# Fitting a minibinder to the helix and strand of a bacterial antiterminator

The target is a transcriptional antiterminator from Gammaproteobacteria, or possibly one domain of it: MNAYQPLHCDLHDYLEIACLRGYRLRVELTDGEPFEARALTTRTAASKEEFLRFDDLREIRLDRLLAITPLDPGAPFGRVRLAGAACSIPR

The starting design is a 67-residue minibinder: PPWIELRLRPGSLIHRKVKKMAKQQGATVPEEPVALYRYREDGSIDIEMEDEDGNPYLFELDKNLNV

Modelled complex:
Amino acid sequence: MNAYQPLHCDLHDYLEIACLRGYRLRVELTDGEPFEARALTTRTAASKEEFLRFDDLREIRLDRLLAITPLDPGAPFGRVRLAGAACSIPR
Amino acid sequence: PPWIELRLRPGSLIHRKVKKMAKQQGATVPEEPVALYRYREDGSIDIEMEDEDGNPYLFELDKNLNV
Repeated sequence: MNAYQPLHCDLHDYLEIACLRGYRLRVELTDGEPFEARALTTRTAASKEEFLRFDDLREIRLDRLLAITPLDPGAPFGRVRLAGAACSIPR
Repeated sequence: PPWIELRLRPGSLIHRKVKKMAKQQGATVPEEPVALYRYREDGSIDIEMEDEDGNPYLFELDKNLNV
């Protein structure tokens, strides 16, 4: 497990929007099988590591997220790559 | 519906919106705020935040996340 590095601020915006809109996401992991769950909230541990909590109570450290794709119709963004992104904003 | 805790990253779009609204109401938002949110029936969102003194402030965002 590598040391945690925070997501770029622009990418974190997508997570906050997904939580506030209650989007169901297709979640791709850097080191696991993809899954679908509704984004619930973000959490920061005392270690300063950040997690995305889903409505099925799982929590994923943000640096293990490869990509998220909102599944709700009308979502303002499609698949967003979170891991390995060069400081750019997907459209 | 129960309130859900959401930690806003300092400087995020949502963080800046709630700070602006709180300032307009005379509140001082902590540097690392934690907001409570819940959905209303019409799709808008209630957000509650505390100022540095612990006083609660309530805001509503529409479904496009605007005041």

The site has two main parts. A helical stretch of the target presents C9, H12, D13, E16, I17, C19, L20 and R21, followed by G22 in a loop. Nearby target strands supply L40, T41, T42, T44 and E50.

Nothing here is measured in a lab: the structures are predicted, and each effect is judged by how a model rates the interface. Every mutant is built on and compared with the baseline, the best design so far. At first that is the starting design, which the model cannot place on the target with confidence.

## The binder's loops and second strand

L65F, in a loop near the binder's C terminus, ranks lower than the baseline. Neither version docks reliably, so contacts cannot explain the cost of the larger aromatic side chain. L65 stays.

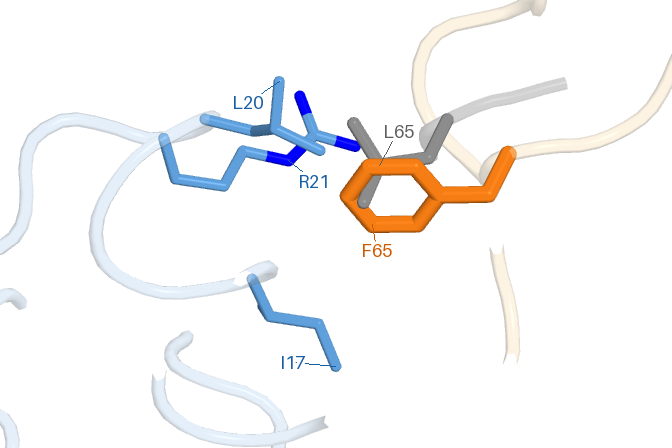
L65F beside target I17, L20 and R21, with the old side chain in gray, the new one in orange and target residues in blue. Here and below, any dashes link polar atoms that lie close in one sampled model; the discussion ignores those that don't recur across predictions.

Y37R, in the second strand, leaves the ranking about where it was. Trading an aromatic ring for a positive charge leaves the binder's placement just as uncertain, and the mutation is not kept.

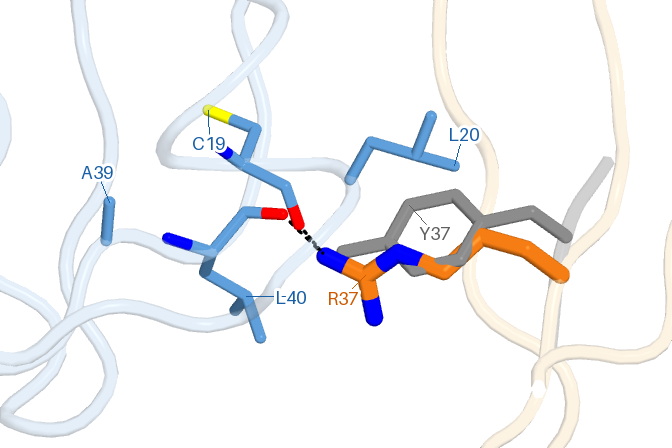
Y37R with target C19, L20, A39 and L40.

R9H, in the loop after the first strand, is predicted to boost binding and becomes the baseline. The binder now settles into a defined position. Its H9 rests against target C9 and H12 and hydrogen-bonds to H12, while its backbone bonds to target E16. A compact, mostly neutral ring seems to suit this spot better than a long, charged arginine.

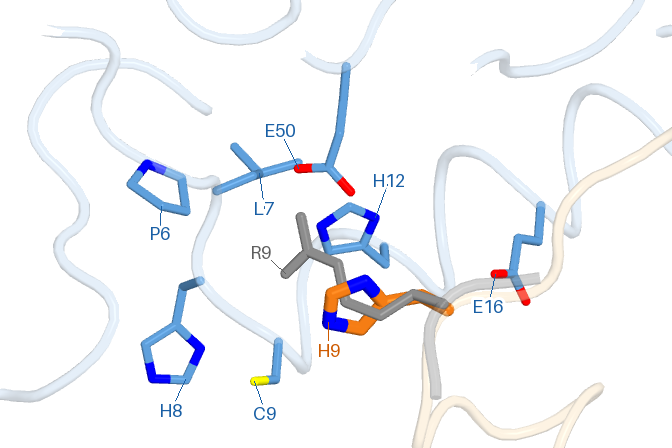
R9H among target residues including C9, H12, E16 and E50.

The double loop mutant H9R and L65Q ranks far lower and is dropped. The model again cannot place the binder, whereas the baseline has both the histidine's contacts and L65 lying against target I17, L20 and R21. Restoring arginine could be enough to explain this, though a polar glutamine may also fit that largely nonpolar patch poorly.

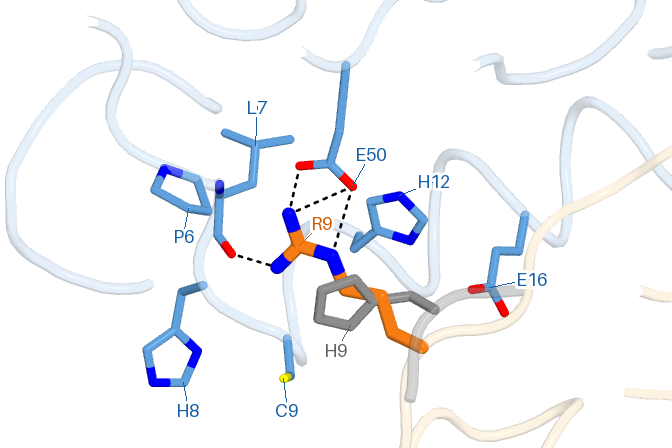
H9R with target residues including C9, H12, E16 and E50.

L8H is expected to reduce affinity sharply, so L8 stays. This loop leucine only grazes target E16, yet replacing it leaves no dependable pose. So light a contact does not explain the loss; perhaps leucine shapes the loop that presents binder H9.

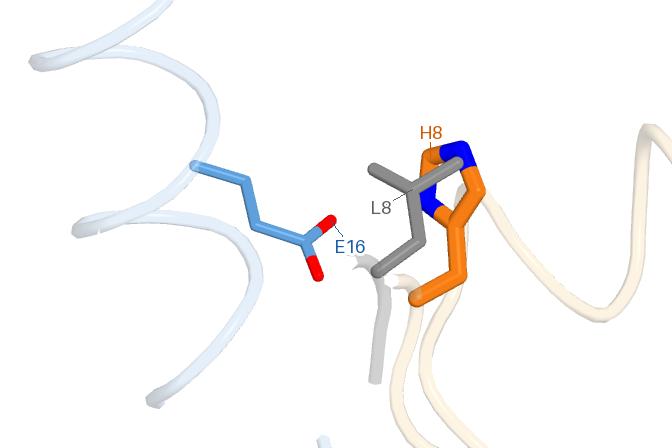
L8H next to target E16.

## Across the binder's sheet

Y39R, in the second strand, ranks higher and is carried forward. Tyrosine hydrogen-bonds to the target backbone at C19, L20 and G22 and leans on L20 and R21. Arginine retains the bonds to C19 and L20 and the contact with R21. The gain may be electrostatic, since the exposed carbonyls at a helix's C-terminal end favor a nearby positive charge.

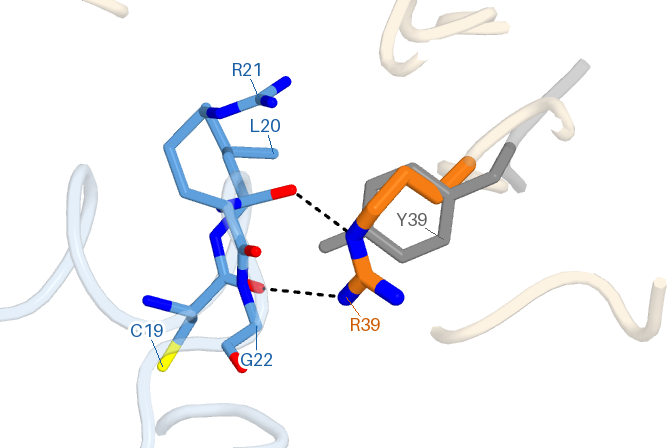
Y39R with target C19, L20, R21 and G22.

With G43D, in the third strand, predicted binding is essentially unchanged. Neither residue holds a lasting contact with the target, and the baseline keeps its glycine.

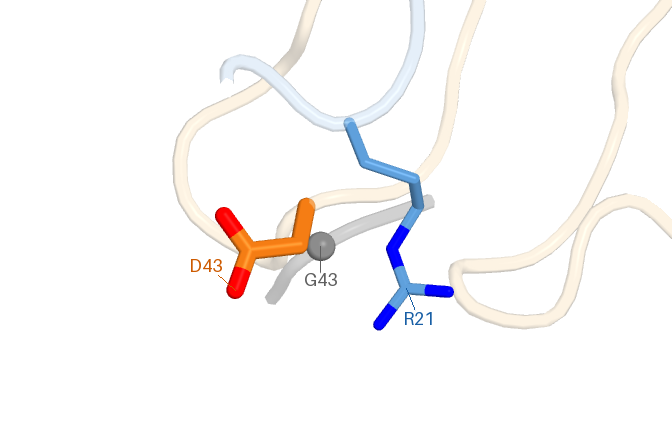
G43D near target R21.

E5L, in the first strand, also ranks level with the baseline and is not adopted. Both glutamate and leucine bond to target T41 through their backbone, which probably explains why such different side chains serve equally well.

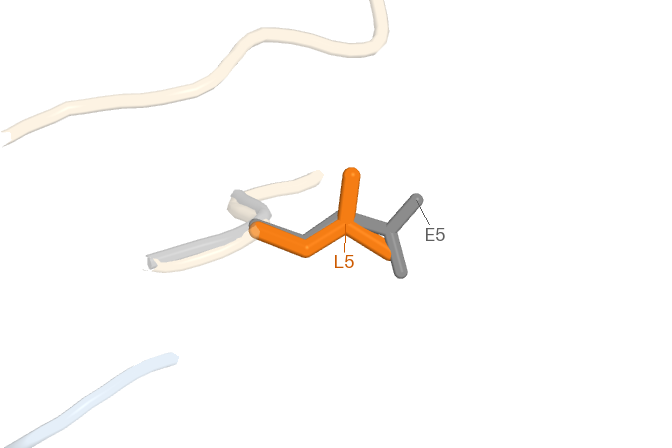
E5L, with no target residue near enough to show.

Together, L6M in the first strand and A35I in the second are expected to enhance affinity, and both join the baseline. Leucine touches target L20 and T41, while the longer, flexible methionine also reaches E16 and C19. Binder position 35 has no persistent target contact either way, although isoleucine generally favors strands and might steady the sheet. Neither mutation is tested alone, so the credit cannot be assigned.

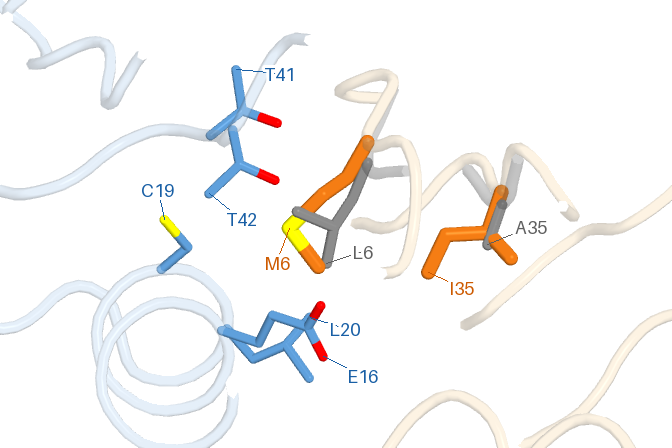
L6M and A35I with target E16, C19, L20, T41 and T42.

R39M is predicted to diminish binding, and arginine stays. Methionine still lies against target R21 but gives up the hydrogen bonds to the backbone of C19 and L20. A new contact between binder Y37 and target C19 does not make up the difference, which supports the idea that this helix end prefers a charged donor.

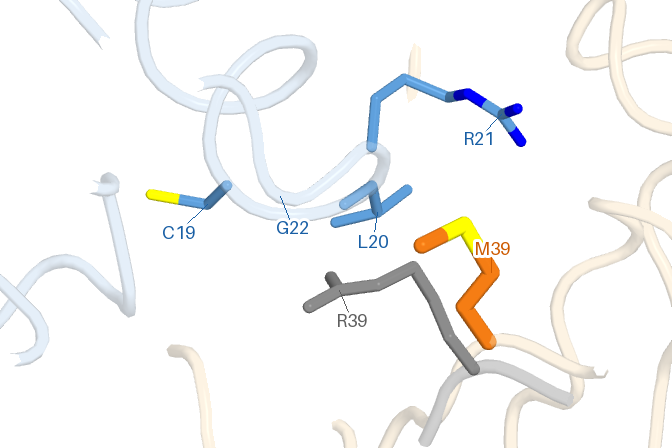
R39M with target C19, L20, R21 and G22.

## The binder's tail and the target's helical face

V67Q, at the binder's C terminus, ranks higher and enters the baseline. Contacts offer no explanation, as neither residue steadily engages the target. A polar side chain may simply be more comfortable at the end of the chain.

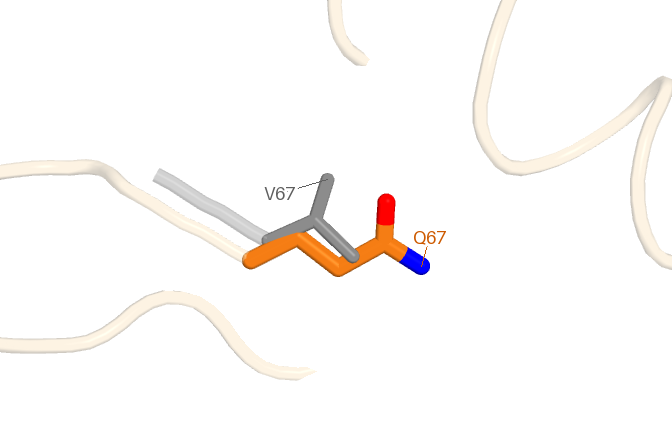
V67Q, with no target residue close enough to appear.

Pairing H9I in the loop with I14Y in the binder's first helix is expected to reduce affinity greatly, and neither is kept. Isoleucine preserves the packing against target H12 and the backbone bond to E16, but its side chain cannot hydrogen-bond to H12. Tyrosine keeps position 14's contact with target L20 and adds E16, while binder M6 loses touch with E16. The missing bond, crowding by the tyrosine, or both could be responsible.

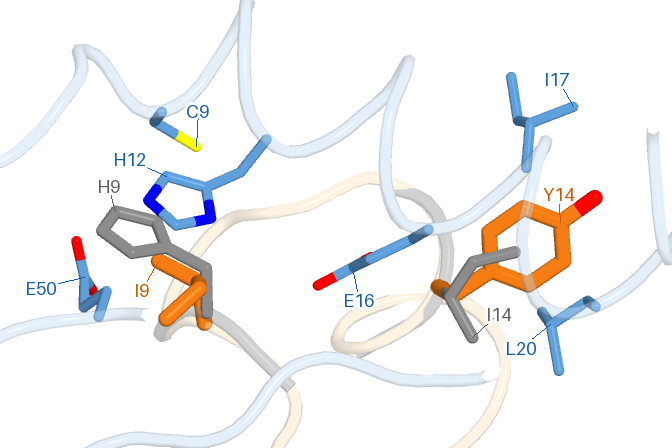
H9I and I14Y with target C9, H12, E16, I17, L20 and E50.

K63M, in a loop toward the binder's tail, ranks lower and is set aside. Both side chains only brush target R21, but in the mutant, binder L65 loses its contact with target L20. The cost may therefore come indirectly, from a shift in the loop.

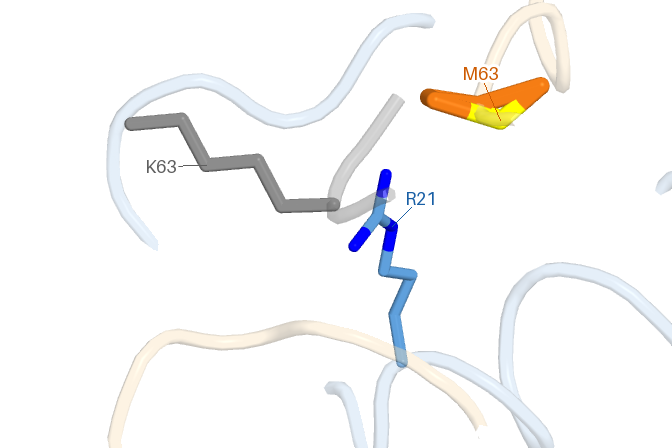
K63M near target R21, with the old binder overlaid on the new pose.

## Where the target's helix meets its strands

Y37F makes no real difference to predicted binding, so the baseline retains tyrosine. Removing the hydroxyl removes hydrogen bonds to the target backbone at C19 and L40, while the ring stays on L20 and also meets C19. Elsewhere, binder R7 loses its backbone bond to target T42, and binder L65 parts from target L20. The contacts do not explain why these losses cost so little, though ring packing may compensate.

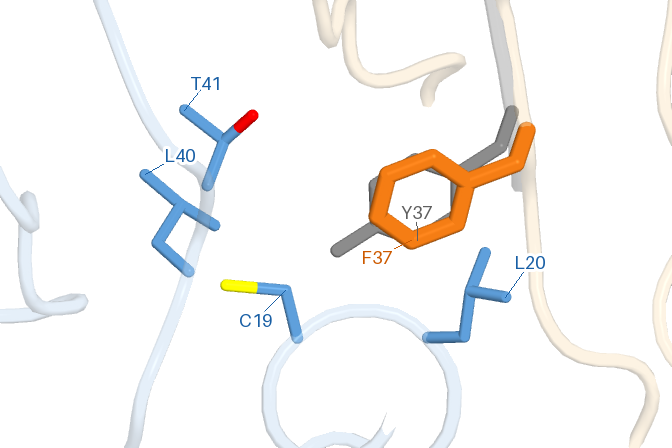
Y37F with target C19, L20, L40 and T41.

K63A ranks about even with the baseline and is not carried forward. A backbone hydrogen bond to target R21 replaces the lysine's glancing contact, and binder M6 regains an intermittent contact with target T41. Since alanine is tolerated, the trouble with methionine here is unlikely to be just the lost charge.

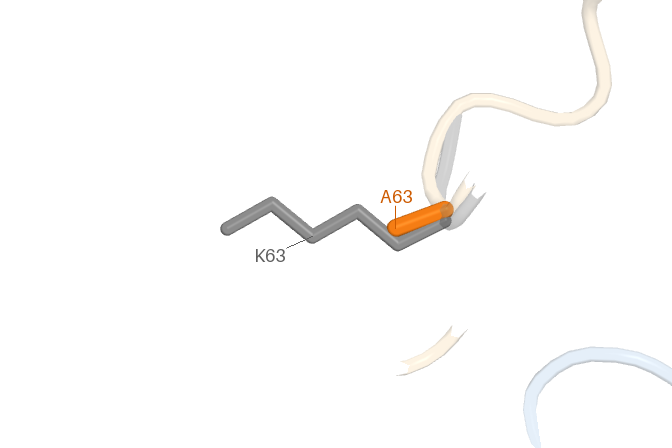
K63A, with no target residue within drawing range.

R7A in the first strand, combined with H9W, leaves expected affinity about the same, and the baseline stands. Tryptophan keeps histidine's bonds to target H12 and E16, adds one to E50, and spreads over H12, E16, T42, E50 and L62. Alanine retains backbone bonding to target T42, including a bond between the two main chains, and touches target R43. The extra contacts bring no net gain, although opposing effects of the two mutations could be cancelling.

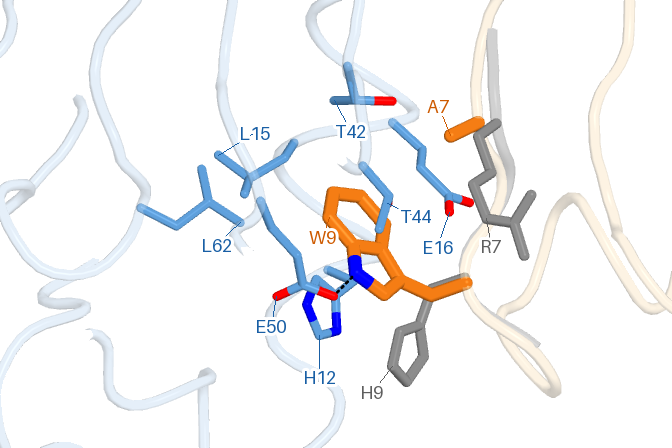
H9W and R7A with target H12, L15, E16, T42, T44, E50 and L62.

## The interface as a whole

The best design carries L6M, R9H, A35I, Y39R and V67Q. It ranks far above the start and has a confidently predicted interface.

Its sequence is: PPWIEMRLHPGSLIHRKVKKMAKQQGATVPEEPVILYRRREDGSIDIEMEDEDGNPYLFELDKNLNQ

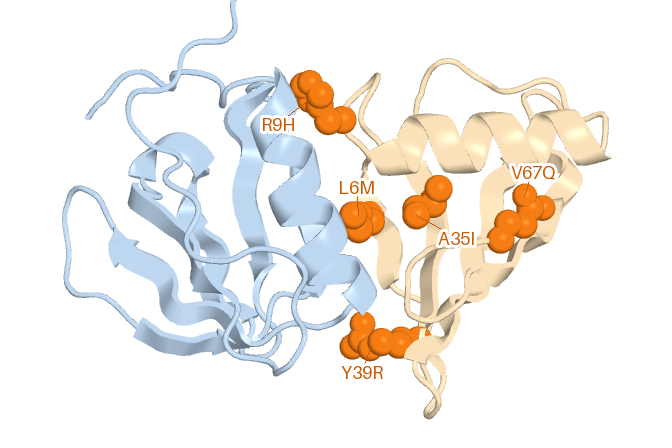
The final complex, with the target in pale blue, the binder in pale orange and side chains that differ from the start as orange spheres.

The predictions favor a binder with polar anchors at both ends of the target's helical stretch. At binder position 9, that means a ring able to hydrogen-bond to target H12. Histidine has the clearest support, and tryptophan is tolerated alongside R7A. At binder position 39, arginine outranks both tyrosine and methionine as a partner for the target backbone at C19 and L20.

Between these anchors, the modelled interface surrounds target L20 with nonpolar and aromatic side chains: binder M6, I14, Y37, I45 and L65, with phenylalanine an acceptable alternative at 37. Binder S12 hydrogen-bonds to target E16, and the backbone of binder L13 to target D13. Along the target's strand, binder I4 covers L40 and T41, while binder positions 5 and 7 bond through their backbones and appear to leave more freedom in side chain choice.

The predictions argue against arginine at binder position 9, histidine at 8, methionine at 39 or 63, and the H9I and I14Y pair. They also favor keeping leucine at 65, though the evidence there is less direct. Residues with little or no target contact deserve care too: leucine at 8 and glutamine at 67 both matter to the ranking more than their contacts suggest.